Interviewer: The target is bacterial NAD(P)H-dependent oxidoreductase subunit E: MGRLASMGLELEEISAEELVELEHMIELAEERGRPVSHYLAAVPLATELRVRSGESSLAVKVCAGTCQRYGALDLLESLVDRWSKDKRFTIVPVTCLDRCDQAPACEVHGDHGQLVIAPATKSSIDEALSSL

The starting minibinder is: SSAEEDEAILEAFADRAGEAIEEIDPEKLREVFDDVVEGQSIRATFLLTRAYQLTEELIERRKAAS

This is the structural model for those sequences.
Amino acid sequence: MGRLASMGLELEEISAEELVELEHMIELAEERGRPVSHYLAAVPLATELRVRSGESSLAVKVCAGTCQRYGALDLLESLVDRWSKDKRFTIVPVTCLDRCDQAPACEVHGDHGQLVIAPATKSSIDEALSSL
Amino acid sequence: SSAEEDEAILEAFADRAGEAIEEIDPEKLREVFDDVVEGQSIRATFLLTRAYQLTEELIERRKAAS
């Protein structure tokens, strides 16, 4: 087992129902004398683990399946760029949205419903996120 | 296999992300992310994106606290 996988297990041990507070991760890193950046990078290896740090109410589901492979990386880049400027949403990879003919596609899920963006472009994503 | 490859790419990101955290420098973190993610599979890109978002949130917390 590699070092990051071991750190993921440590995070799971301090979690409550697969949820870890970011501040608890910081404390763990200090206690173990290890960089916090490595504990943060261990989270994706523990796929059930969630981190509470100021969680947004919006989820942008992005299809990472083969039928969406055209433009999926460009879409993700656009979402990361928007997110770096306006942290109102979480990017959620999914296997398939059943919109292969309208690739690339994503869905924005909020408290009051969802909005389908297909085909997804930088401008249509910006417009949808602004309307919510 | 894929687990070892996942760890290697995430560790490469995390090794370089440490300086961005210490410097409270979100632009540096974005440069590290862009560099590490280039040419990676969709799976690796999503793993790195999750690590990037969490790391950026930490930087933003420290920036707000300073």

All structures and binding effects here are computed predictions, not measurements.

Should T45W, in the binder's third helix, go into affinity maturation?

Designer: Yes; it is predicted to boost binding. Threonine touches only target L73, while tryptophan also reaches L76 and E77, probably burying more nonpolar surface. Binder E7 also gains a hydrogen bond to the target's L4 backbone. This becomes the parent sequence.

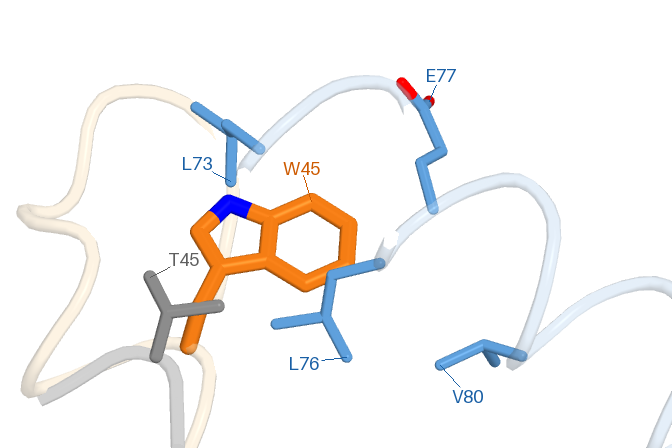
T45W near target L73, L76, E77 and V80, with the old side chain gray, the new one orange and target residues blue. The close-ups each come from a single predicted structure, whose polar contacts are dashed; only those that persist from model to model count as bonds in the text.

Interviewer: Is Q53Y, in the same helix, worse than the parent sequence?

Designer: Yes, predicted binding is worse. Tyrosine keeps glutamine's contact with target W83 and adds T90, but binder E7 loses its bond to L4. The ring may be awkward to accommodate.

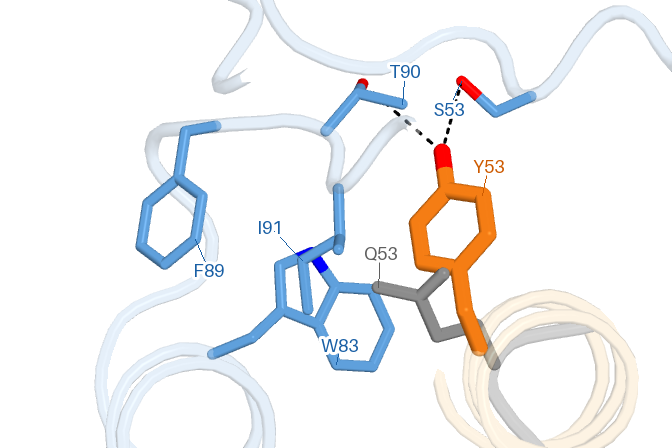
Q53Y near target W83, T90 and I91.

Interviewer: Does G18E, in the first helix, hurt or help?

Designer: Neither, in the predictions. Glycine only grazes target S37; glutamate hydrogen-bonds to it and reaches P35. Those bonds may merely replace bonds to water. The parent sequence stays.

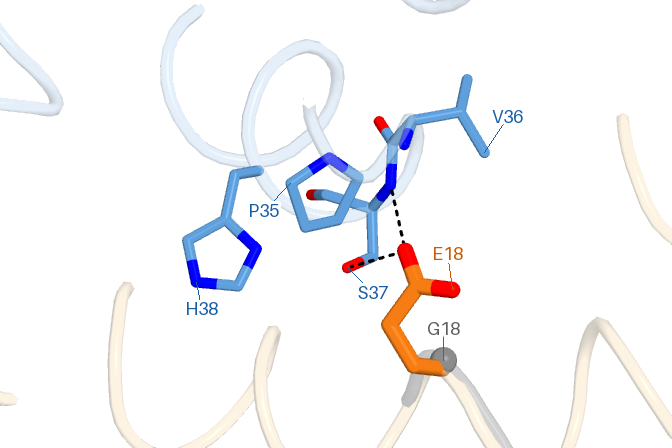
G18E near target P35 and S37.

Interviewer: Should E7M and T55F, in the first and third helices, go forward?

Designer: No; they seem to undermine predicted binding badly, leaving no reliable placement for the binder. In the parent sequence, E7 hydrogen-bonds to the backbone of target R3 and L4, which methionine's side chain cannot do, and T55 rests against L40, where a ring might crowd. Either could be responsible.

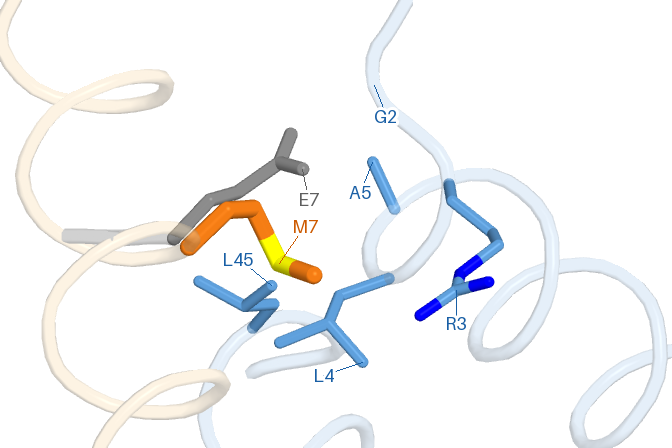
E7M near target R3, L4 and L45, with the variant laid onto the earlier pose.

Interviewer: Is the variant with Y52W and L54A, both in the third helix, worse?

Designer: Yes, it is predicted to be worse. Tryptophan adds target S84 to tyrosine's V80 and W83, but alanine keeps only L40 and V43, losing V51. An underfilled hydrophobic patch is plausible, though the changes aren't separated.

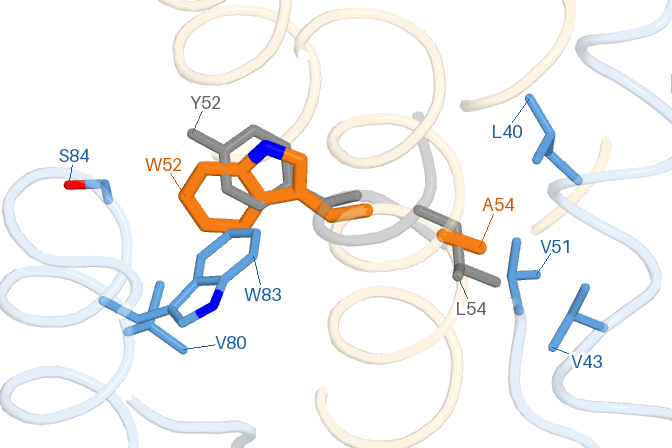
Y52W and L54A near target L40, V43, V51, V80, W83 and S84.

Interviewer: Do W45K, F46T and L58I, along that helix, hurt or help?

Designer: They hurt predicted binding severely, and no trustworthy complex emerges. In the parent sequence, W45 covers target L73 and L76, F46 meets A64 and P93, and L58 contacts I26, V36 and L40. Trading two aromatics for polar residues probably costs packing, but isoleucine's different branching could matter too.

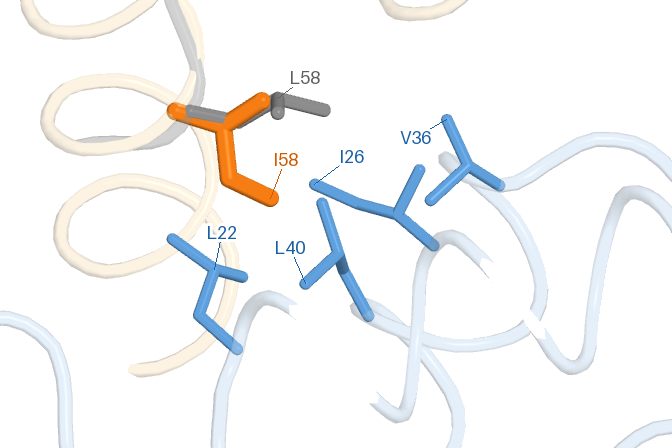
L58I near target I26, V36 and L40, with the variant laid onto the earlier pose.

Interviewer: Should R50E, E56L and E60Y, also in the third helix, go forward?

Designer: Yes; together they improve predicted binding, and the binder shifts position. Residues 56 and 60 give up salt bridges to target K87. Leucine now lies against E77 and V80, while tyrosine contacts E77, V80 and D81 and hydrogen-bonds to E77. Uncharged side chains plausibly suit this acidic stretch around a valine.

Residue 50 keeps target P44 but loses its bond to the L49 backbone. Binder R30 switches its salt bridge from D81 to D74, and W45 leaves L73 and L76. No single change can take the credit; all three enter the parent sequence.

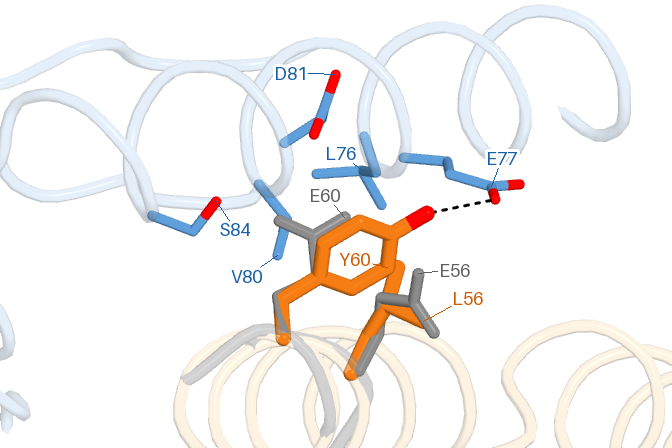
E60Y and E56L near target E77, V80 and D81, with the old binder laid onto the new pose.

Interviewer: Is Q53Y worse than this new parent sequence?

Designer: Yes, worse in the predictions. Either side chain now meets target L76, I91 and P93, but with tyrosine, binder E7 loses its bond to L4 and Y60 loses E77. In both poses, the ring may disturb how the binder seats.

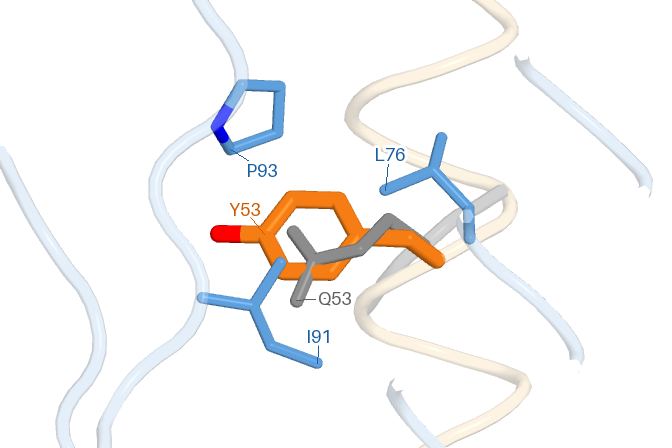
Q53Y near target L76, I91 and P93.

Interviewer: Do F33L and R61W, in the second and third helices, hurt or help?

Designer: They help predicted binding. Leucine keeps phenylalanine's contact with target L73. Tryptophan gives up arginine's salt bridge to E23 but stays against E23 and W83 and adds L22 and I26. That hydrophobic cover is a likely explanation, though it isn't tested alone. Both join the parent sequence.

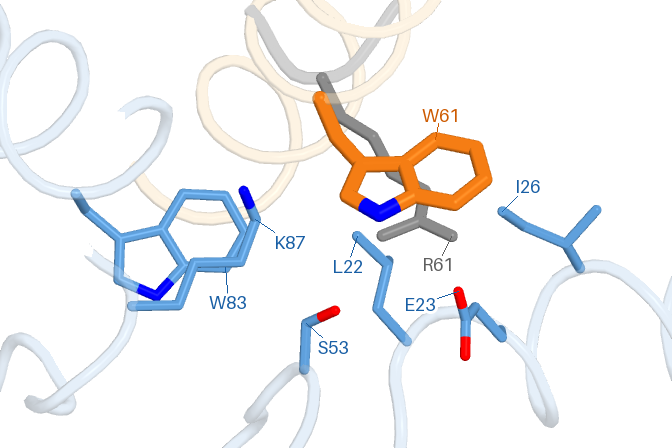
R61W near target L22, E23, I26 and W83.

Interviewer: Should D6N, in the first helix, go forward?

Designer: It's optional; predicted binding seems unaffected. Both residues only brush target L45, so the charge probably matters little. The parent sequence keeps aspartate.

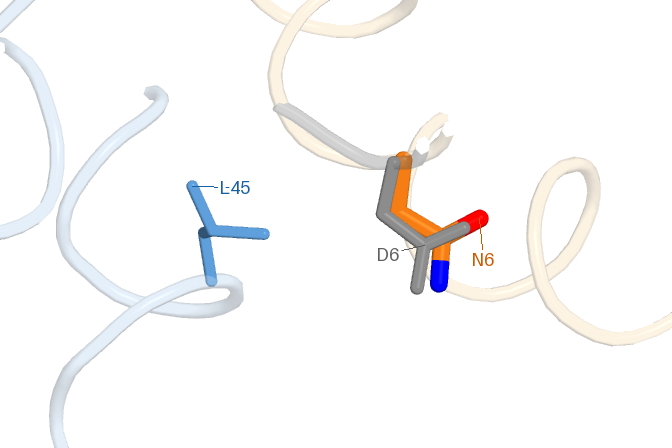
D6N near target L45.

Interviewer: Is E7H, next door, worse?

Designer: Yes, it is expected to bind less well. Glutamate lies against target G2, L4 and L45 and hydrogen-bonds to the R3 and L4 backbone. Histidine touches A5 and L45 without those bonds. A carboxylate probably suits the exposed backbone amides better.

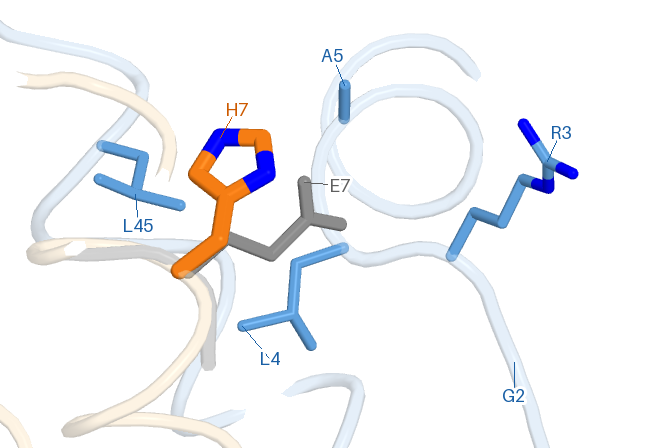
E7H near target R3, L4, A5 and L45.

Interviewer: Does T55L, in the third helix, hurt or help?

Designer: It hurts predicted binding. Threonine now only skims target L40, whereas leucine presses against L40 and S37. Binder A14 loses its backbone hydrogen bond to S37, so the added bulk may displace the first helix.

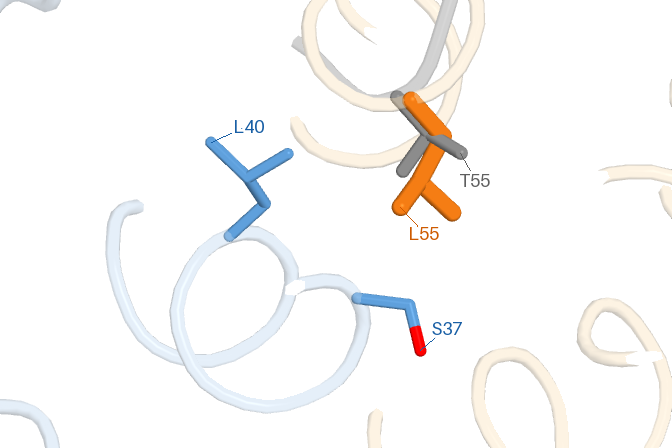
T55L near target S37 and L40.

Interviewer: Should L10M, in the first helix, go forward?

Designer: Optional; the predictions are similar. Methionine keeps target L45 and adds A41, while binder L54 loses L40. Either hydrophobic side chain seems adequate, and leucine stays.

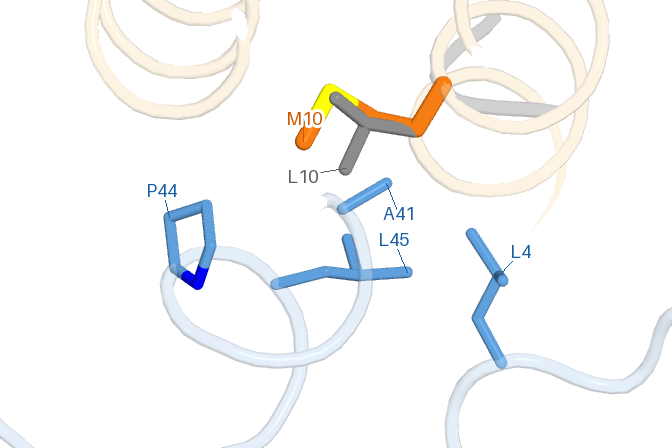
L10M near target A41 and L45.

Interviewer: Is the variant with E11W and A17V in the first helix and L47D in the third worse?

Designer: Yes, far worse in the predictions. Tryptophan extends from target L4 to R3 and H38, and valine sits closer against S37, but binder A14 and I21 lose their packing there. Aspartate replaces leucine against nonpolar P44. Burying that charge could be costly, as could crowding near S37.

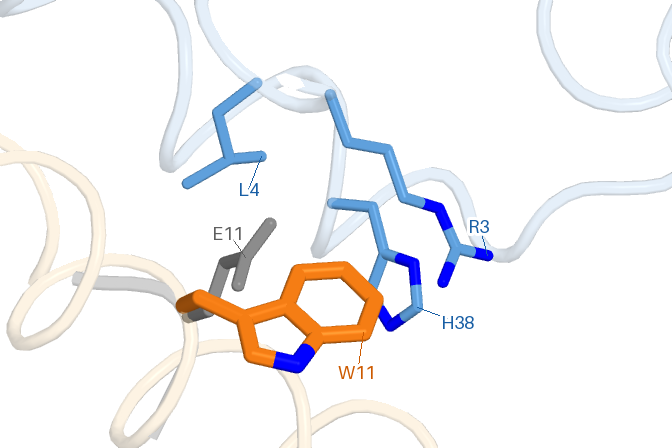
E11W near target R3, L4 and H38.

Interviewer: Does T49S, in the third helix, hurt or help?

Designer: Neither, as modelled. Both residues sit just at the edge of contact with target A64, L73 and L76, so the methyl group probably contributes little. Threonine stays.

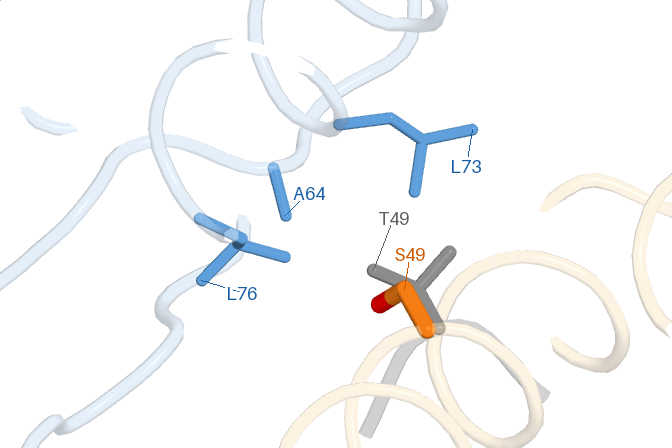
T49S near target A64, L73 and L76.

Interviewer: Should A14F in the first helix, with F46L and L56F in the third, go forward?

Designer: No; predicted binding falls sharply, with no dependable binding position. In the parent sequence, A14 sits close against target S37 and H38, F46 spans A64 and P93 through T95, and L56 meets E77 and V80. The new rings might clash, or leucine might underfill its site.

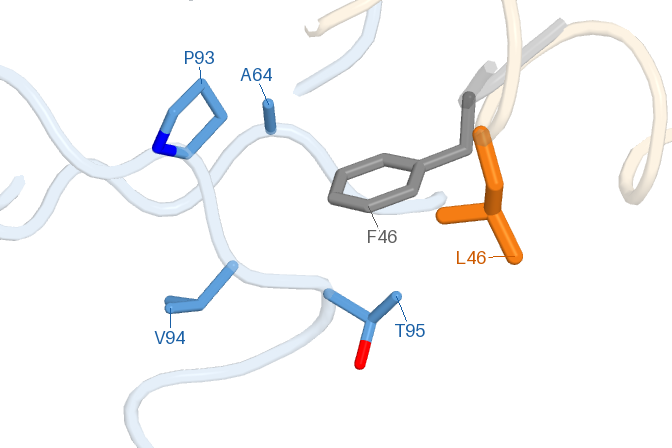
F46L near target A64, P93, V94 and T95, with the variant laid onto the earlier pose.

Interviewer: Is the variant with Y60E and W61R, restoring those starting residues, worse?

Designer: Yes, predicted binding is far worse, and the binder shifts. Glutamate loses target E77, V80 and D81 and only grazes K87. Arginine recovers the E23 salt bridge and keeps L22, but loses I26 and W83. Binder R30 and L33 also leave L73. This suggests the aromatic pair helps hold the pose.

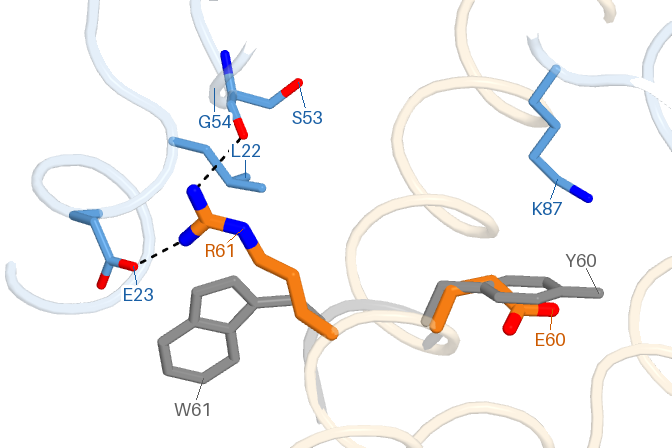
W61R and Y60E near target L22, E23 and K87, with the old binder laid onto the new pose.

Interviewer: Which design is best overall?

Designer: The one carrying F33L, T45W, R50E, E56L, E60Y and R61W. It is predicted to bind far better than the start, with a confidently modelled interface: SSAEEDEAILEAFADRAGEAIEEIDPEKLREVLDDVVEGQSIRAWFLLTEAYQLTLELIYWRKAAS

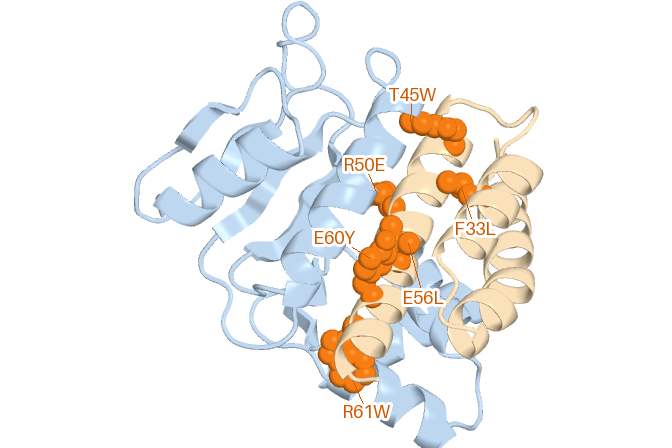
The final complex, target pale blue and binder pale orange, with changed side chains as orange spheres.

Interviewer: What does this target want from a binder?

Designer: The predictions favor a largely hydrophobic third helix. Binder W45 ends up against target A64, G65 and R69, with F46 beside P93, L54 and L58 around L40, and L56 on V80. Y60 adds a hydrogen bond to E77, and W61 covers L22, I26 and W83. Most of that evidence comes from combined changes, so individual contributions are uncertain.

Elsewhere, they favor glutamate at binder position 7 for the target's R3 and L4 backbone, a small residue at 14 beside S37, and modest side chains at 53 and 55. Positions 6, 10, 18 and 49 tolerate the changes tried.

They argue against histidine at 7, tyrosine at 53, leucine at 55 and restoring charges at both 60 and 61. Less certainly, avoid shrinking 46 or 54, or putting a charge at 47. Extra contacts alone do not ensure better predicted binding, especially when established ones are lost elsewhere.